The starting design is an antibody Fv set against a largely helical surface of a Cereibacter chemotaxis protein. All structures and binding effects here are computed estimates that no experiment has tested.

Target: MTAQDEMALREVLMRLATRLDRLAAVSLAIEDAVGRNIARAGALGRDAETLQKLDDLVQSLAGLGAYAAALADRVDAHQVIDTRDAKKVVQQRSLLGTLTDIEHDDVDSGIADFF

Starting Fv: VH: QVQLQESGPGLVAPSQSLSITCTVSGFSLTDYDVNWVRQPPGKGLEWLGMIEDGGSTSYNSALKSRLSISKDNSKSQVFLKMNSLHTDDTARYYCARDNGRGFDYWGQGTTVTVSS VL: DIVLTQSPASLSASVGETVTITCRASGNAINFIAWYQQKQGKSPQLLVYYADSLKDGVPSRFSGSGSGTQYSLKINSLQPDDFGSYYCQHTSLYSTFGGGTKLEIK

Here is the predicted structure of the unmutated complex.
């Protein structure tokens, strides 16, 4: 097991919160665009149900994001978790990268300035 | 190591367009988002927009009609275009890498002066 | 869109003092707050992310705190190299910056 497989649990939760919040924002933009097009074409019953499902999606994603951020506030900053098994369940490679990639910060340009 | 460097025209006339290139090294544009920020002389930071690792863009709503961000992953370059320049667009323009938590690396910035 | 109001806009302090800069959000920012230092003539540098997480290599005399609509950056035992401008940022899909705080030597 390497440092690449361990993450601070607080960071895991905040990365998840960030992704959910972005999905909510994208979903809201889609809902707004769909709503404008339906209004111009004259709404049908199925169109109203679709808008309600989009609204439910937006609210759920935003709520999940806020919930994950709230949980992160209650986690000890030093607690770490092994992410090896969790990495295997994410099939979309770009999403996996945003959730689990560990970048070792290079602070050479800033370190001398602080001390 | 991670580096970003902006290259722009320096002086541009009002009503013309601005094009700035951000050349990156030490990381892949397929792995990180890149953001554009400007700072007028003696003033604060203003976020302009961003391009995600997958190519999706988002813009400051006040400037959206004049902005376009694109990239070439194979050349490690991100492009900012701003149309219909005013003298108020005079600023230092930065590109910055976004690691999902904040902007952890910034270019030095390039100064653009909009003047007749 | 979340609007960030920093205070104070300007602050004079001596080496060795402790200062606190505040950032008020117009709505719940859910700890999506980052802090930057910008020295005169230089690019901004990230200090704090997720409201209270210190970027690697940033001295521990810097600390972030807060939740909801109220966030703070605290600098203990000011050093000569700490003088400059400080900005908070809401790190959502559509980022916004606070107006900045200029920290000057007294």
């Amino acid at each position: 097991m390497t440092a690449q497989d361990e993450m601070a649990l607080r960071e895991v939760l905040m990365r998840l919160a960030t992704r959910l919040d972005r999905l909510a924002a994208v979903s809201l933009a889609i809902e707004d665009a769909v709503g404008r097009n339906i209004a111009r074409a004259g709404a049908l019953g199925r169109d109203a149900e679709t808008l309600q499902k989009l609204d439910d999606l937006v609210q759920s994603l935003a709520g999940l994001g806020a919930y994950a951020a709230a949980l992160a506030d209650r986690v000890d900053a030093h607690q770490v978790i092994d992410t090896r098994d969790a990495k295997k369940v994410v099939q979309q490679r770009s999403l996996l990268g945003t959730l689990t990639d560990i970048e070792h910060d290079d602070v050479d340009s800033g370190i001398a300035d602080f001390f | 190591q991670v580096q970003l460097q902006e290259s722009g025209p320096g002086l541009v006339a009002p009503s013309q367009s601005l094009s700035i290139t951000c050349t990156v090294s030490g990381f892949s544009l397929t792995d990180y988002d890149v953001n554009w920020v400007r700072q007028p002389p003696g003033k604060g930071l203003e976020w302009l927009g961003m391009i995600e690792d997958g190519g999706s863009t988002s813009y400051n709503s006040a400037l959206k009609s004049r902005l376009s961000i694109s990239k070439d992953n194979s050349k490690s370059q991100v492009f900012l275009k701003m149309n219909s320049l005013h003298t108020d667009d005079t600023a230092r323009y930065y590109c910055a890498r976004d690691n999902g938590r904040g902007f952890d690396y910034w270019g030095q910035g390039t100064t653009v002066t909009v003047s007749s | 869109d979340i609007v960030l109001t920093q205070s104070p806009a300007s602050l004079s302090a001596s080496v060795g003092e402790t200062v606190t800069i505040t950032c008020r959000a117009s709505g719940n920012a859910i700890n999506f707050i980052a802090w930057y230092q910008q020295k005169q003539g230089k690019s901004p540098q990230l200090l704090v992310y997720y409201a209270d997480s210190l970027k690697d290599g940033v001295p521990s005399r810097f600390s972030g705190s807060g939740s909801g609509t109220q966030y703070s950056l605290k600098i203990n035992s000011l050093q000569p190299d700490d003088f400059g401008s400080y900005y908070c940022q809401h790190t959502s899909l559509y980022s916004t910056f606070g107006g900045g705080t200029k920290l000057e030597i007294k």

Numbering is sequential along each chain; binder residues are marked VH or VL, and all others are the target's.

VL Phe32 lies across Met14, Ala17, Thr18 and Asp21, with VL Tyr50 also on Met14. VL Ile30 covers Ala66 and Ala69, and VL Leu93 meets Arg22 and Ala25. Salt bridges join VH Asp33 and Asp98 to Arg22, VH Arg101 to Glu11, and VL Asp52 to Arg10. This design is the first incumbent, the best so far.

## Rearranging charges

What happens with VH R101F plus VL F32R, D52Q and K55A? The modelled interface deteriorates, and the variant cannot be placed reliably. Losing the bridging charges for Glu11 and Arg10 and the ring on Met14 could each contribute.

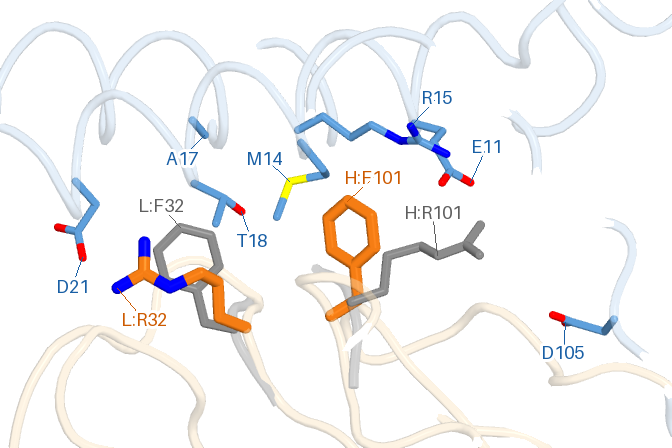
VH R101F and VL F32R near Glu11 and Met14, overlaid on the incumbent's pose, with old side chains gray, new ones orange and target residues blue. In every panel, a dashed line is a polar contact in that particular model; the text counts only contacts that most of the models share.

## Four loops

How do VH E52K and D104Y fare with VL Y50H and L93I? The modelled interface deteriorates. No dependable pose emerges, but the smaller VL His50 may cover Met14 less well, and VH Lys52 may repel Arg22.

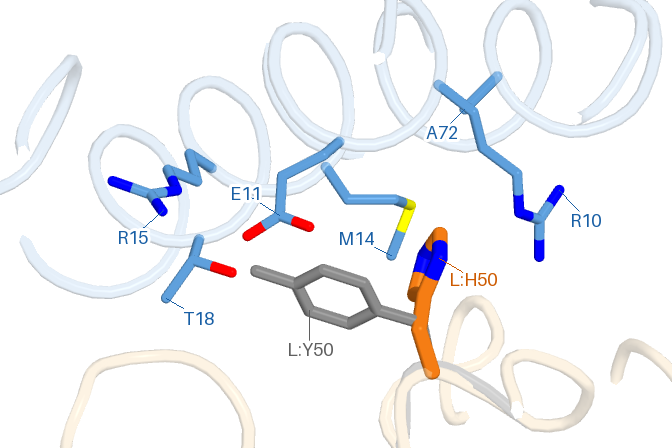
VL Y50H near Met14 and Thr18, overlaid on the incumbent's pose.

## Both CDR3 loops

What about VH R101F with only VL S95I? Again the modelled interface deteriorates, leaving the docking uncertain. VL Ser95 has no stable contact, so suspicion falls on VH Phe101, which cannot pair with Glu11.

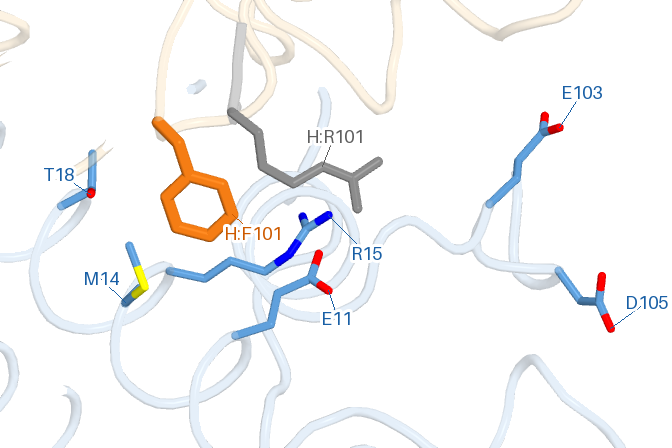
VH R101F near Glu11 and Arg15.

## A ring and a glycine

Do VL I30F and Y49G help? The modelled interface deteriorates, with no settled pose. Phenylalanine may be too bulky against Ala66 and Ala69, while glycine removes a framework ring that grazes Glu11.

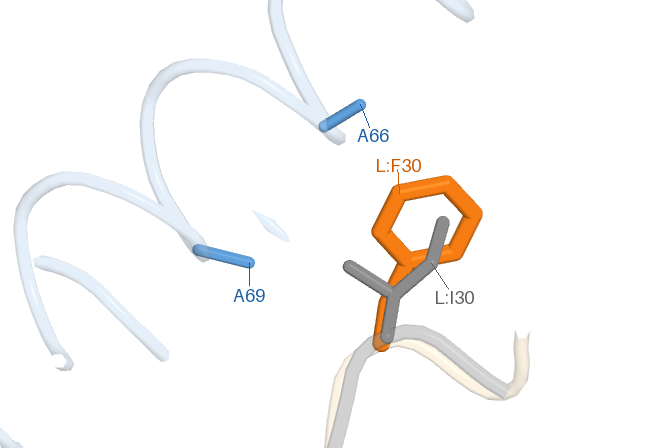
VL I30F near Ala66 and Ala69, overlaid on the incumbent's pose.

## Two positive charges

What follows from VH Y105R and VL L93K? The modelled interface deteriorates. The variant's placement is unclear, but lysine plausibly suits a site beside the positive Arg22 less well than leucine.

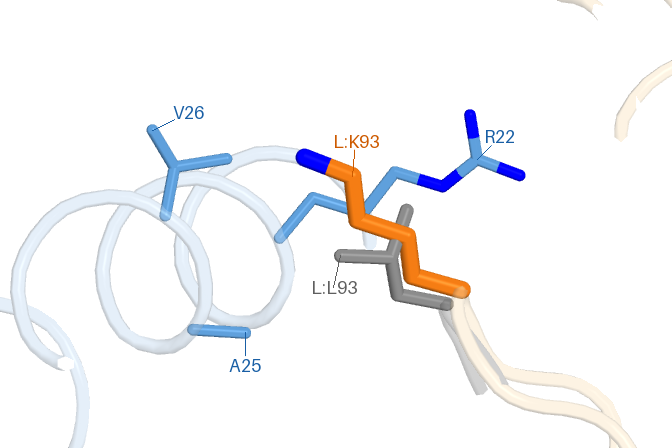
VL L93K near Arg22 and Ala25, overlaid on the incumbent's pose.

## Replacing aspartates

Suppose VH D98T, D104T and Y105M join VL D56R? The modelled interface deteriorates and yields no trustworthy pose. One bridge to Arg22 is forfeited, as is a possible repulsion from Asp105; their effects cannot be separated.

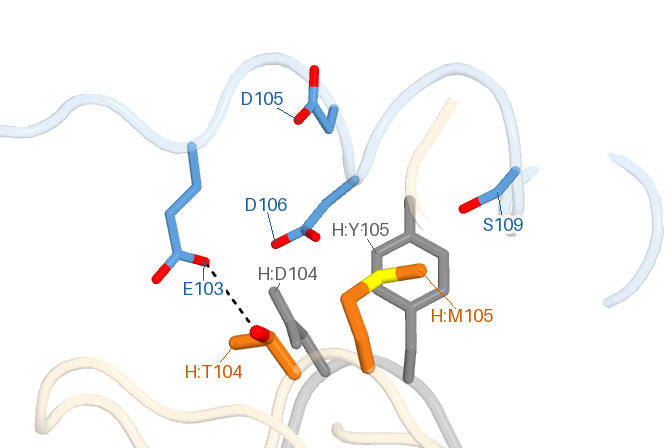
VH Y105M and D104T near Glu103 and Asp105.

## Longer side chains

What do VH D53E and VL S92R bring? The modelled interface is essentially unchanged. VH Glu53 bridges to Arg19 and VL Arg92 to Asp21, but the pose moves, taking VL Ile30 off Ala66 and VL Phe32 off Ala17 and Thr18. The losses seem to offset the gains, and the incumbent stays.

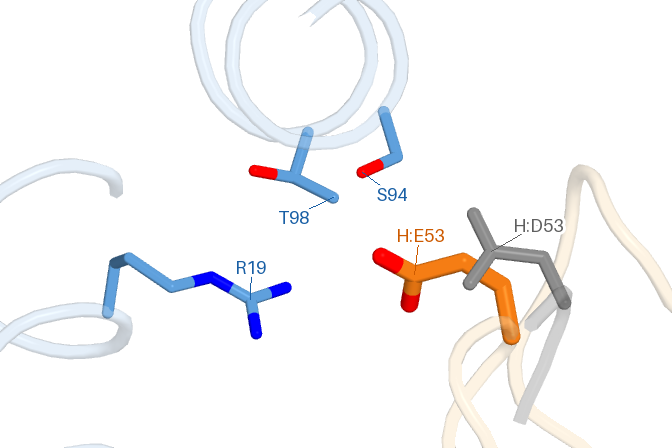
VH D53E near Arg19 and Thr98.

## Two neutral replacements

And VH D98Q with VL K55A? Here the modelled interface deteriorates, without a reliable docking. Glutamine cannot keep the salt bridge to Arg22, and alanine gives up a marginal contact with Asp105; either may matter.

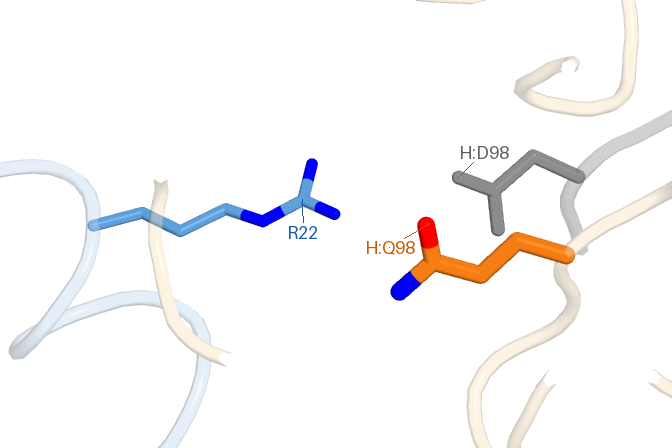
VH D98Q near Arg22.

## An isomer and an acid

How does VL I30L do alongside VH S56D? The modelled interface deteriorates, and the pose is unresolved. VH Ser56 has no lasting contact, which hints that isoleucine's particular shape matters against Ala66 and Ala69, though the added charge could be responsible.

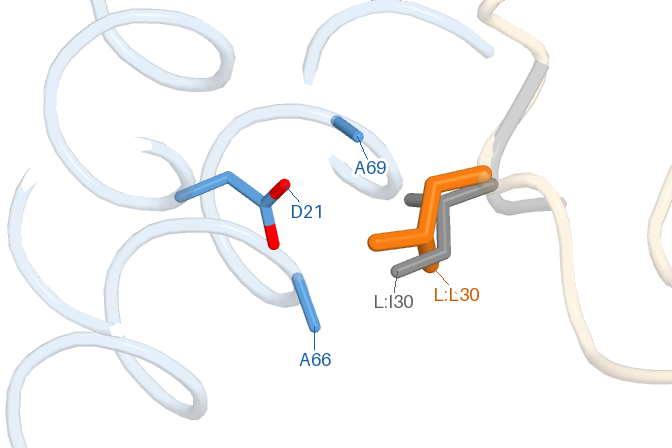
VL I30L near Ala66 and Ala69, overlaid on the incumbent's pose.

## Polar light-chain loops

What comes of VL I30E, F32T, Y50N and D52E? The modelled interface deteriorates. No clear pose remains, probably because polar side chains replace those packing on Met14 and the nearby alanines.

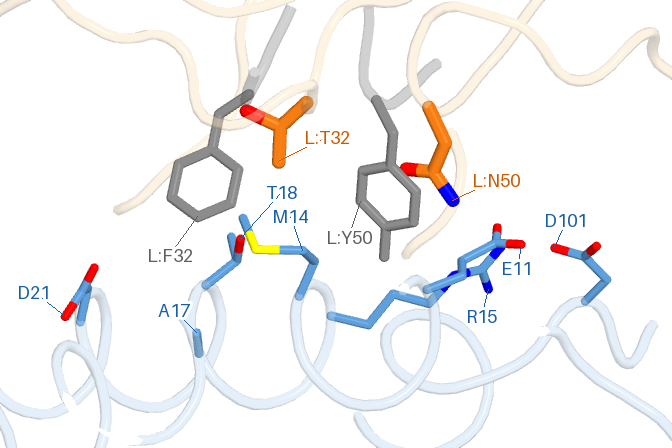
VL F32T and Y50N near Met14 and Thr18.

## Two aromatics

Where do VH D98Y and VL Y50W lead? The modelled interface improves, making this variant the incumbent. VL Trp50 spreads across Glu11, Met14 and Arg15, where tyrosine packed against Met14 alone. VH Tyr98 only brushes Thr18 and Arg22, so its old salt bridge is dispensable here. As the pose shifts, VH Arg101 gains a bridge to Asp101. The broader ring is a likely contributor, though neither mutation is tried alone.

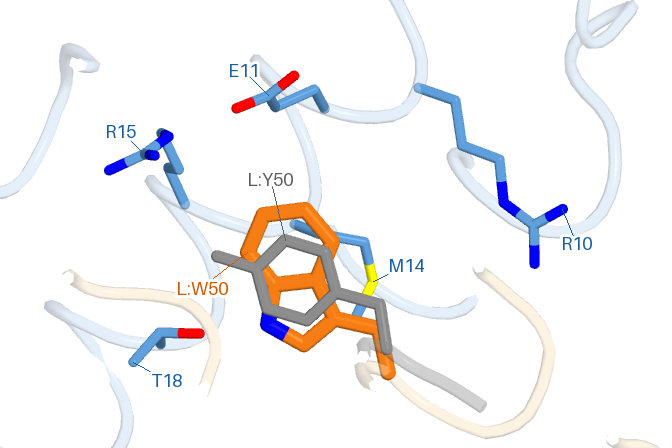
VL Y50W near Glu11, Met14 and Arg15.

## Histidines and aliphatics

What if VH F27H, Y32I and R101H accompany VL Y94L? The modelled interface holds about level, so none is kept. VH His101 trades bridges to Glu11 and Asp101 for a hydrogen bond to Glu11. Relief of repulsion from Arg15 may compensate, as may new hydrogen bonds from VL Ser53 to Arg10 and VL Ser92 to Asp21.

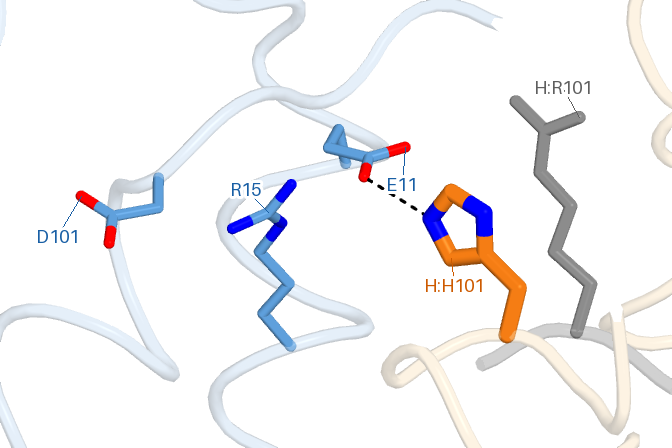
VH R101H near Glu11, Arg15 and Asp101.

## A leucine and a glutamate

How about VL F32L with D52E? The modelled interface improves greatly, and both pass into the new incumbent. VL Leu32 keeps Thr18 and Asp21 but releases Met14 and Ala17. The longer VL Glu52 retains the bridge to Arg10 and now packs against it too. In the shifted pose, VL Ser53 hydrogen-bonds to Arg10 and VL Ser92 to Asp21. Perhaps the smaller leucine lets the loops settle, but the credit belongs to the pair.

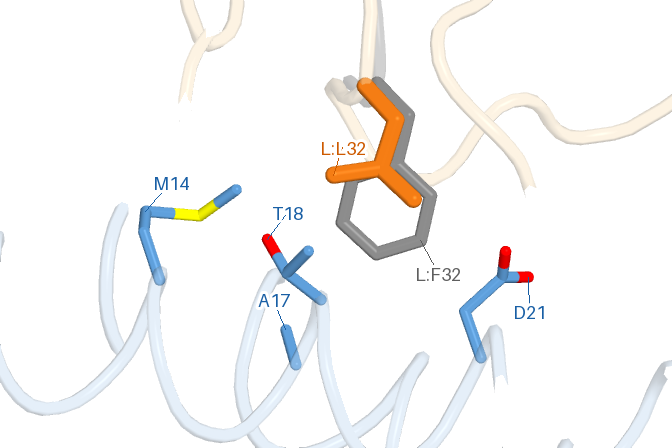
VL F32L near Thr18 and Asp21.

## At the heavy-chain edge

Do VH Y32H and D104F add anything? The modelled interface deteriorates. VH His32 loses a faint contact with Ile102, while VH Phe104 newly meets Asp105 and the pose moves. These contacts do not clearly explain the decline.

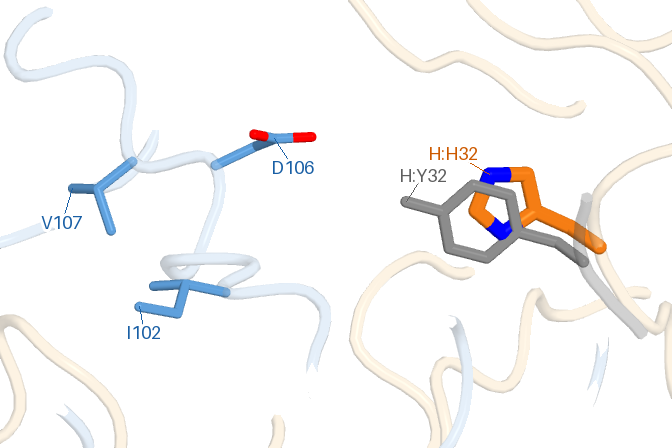
VH Y32H near Ile102.

## Two more aspartates

What changes with VH D104G and VL D56E? The modelled interface stays much the same, and the incumbent stands. VH Gly104 makes no steady contact, and VL Glu56 approaches the like-charged Asp105. That may cancel gains in the shifted pose, including a bridge from VH Arg97 to Glu103.

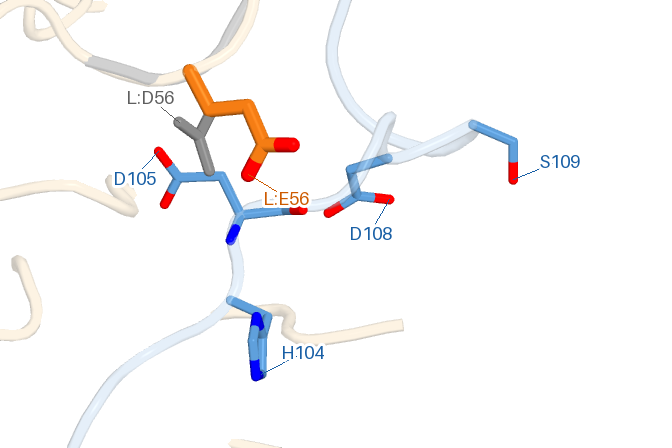
VL D56E near His104 and Asp105.

## Small substitutions

What results from VH G54D, S58A and R101K with VL S53T? The modelled interface improves, and all four are kept. VH Lys101 bridges to Asp101 where the incumbent's arginine pairs with Glu11, although Arg15 remains close. VL Thr53 preserves the hydrogen bond to Arg10, and the other two positions stay out of steady contact. The switch of partner may help, but it is not isolated.

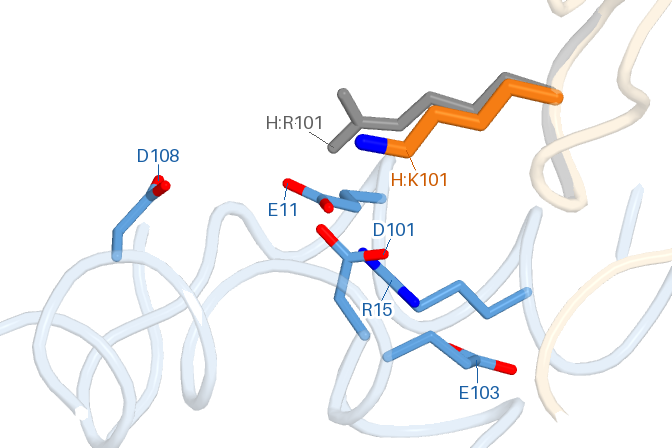
VH R101K near Glu11, Arg15 and Asp101.

## What the target favors

That last variant is the best overall, carrying VH G54D, S58A, D98Y and R101K with VL F32L, Y50W, D52E and S53T. Its modelled interface improves greatly on the start, though confidence in it is only moderate.

Final Fv: VH: QVQLQESGPGLVAPSQSLSITCTVSGFSLTDYDVNWVRQPPGKGLEWLGMIEDDGSTAYNSALKSRLSISKDNSKSQVFLKMNSLHTDDTARYYCARYNGKGFDYWGQGTTVTVSS VL: DIVLTQSPASLSASVGETVTITCRASGNAINLIAWYQQKQGKSPQLLVYWAETLKDGVPSRFSGSGSGTQYSLKINSLQPDDFGSYYCQHTSLYSTFGGGTKLEIK

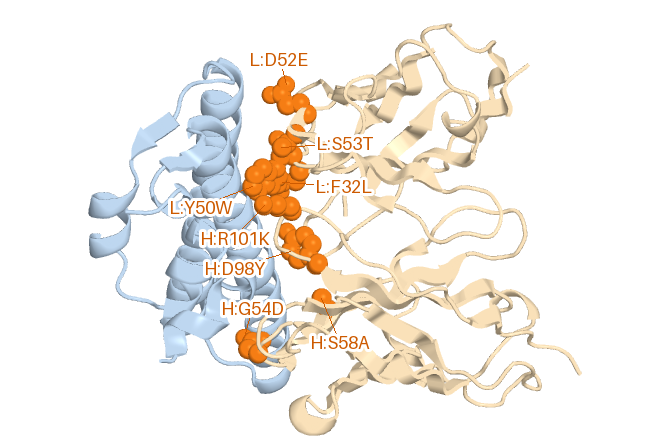
The final complex, with the target pale blue, the binder pale orange and the mutated side chains as orange spheres.

The predictions favor a light chain that packs along the helix from Arg10 to Ala25: a broad aromatic at VL 50 over Met14, leucine at VL 32 against Thr18 and Asp21, and leucine at VL 93 beside Arg22. VL Ile30 stays by Ala66.

Around this packing, they favor glutamate at VL 52 for Arg10, hydroxyls at VL 53 and 92 for Arg10 and Asp21, and VL Asn31 for Asp73. VH Asp33 and Glu52 pair with Arg22, and VH Lys101 with Asp101.

They disfavor variants with polar replacements at VL 30, 32 or 50, lysine at VL 93, or phenylalanine at VH 101, although mutations always come in combination, so each preference is an inference. Extra salt bridges bring no predicted gain when packing is lost along the way.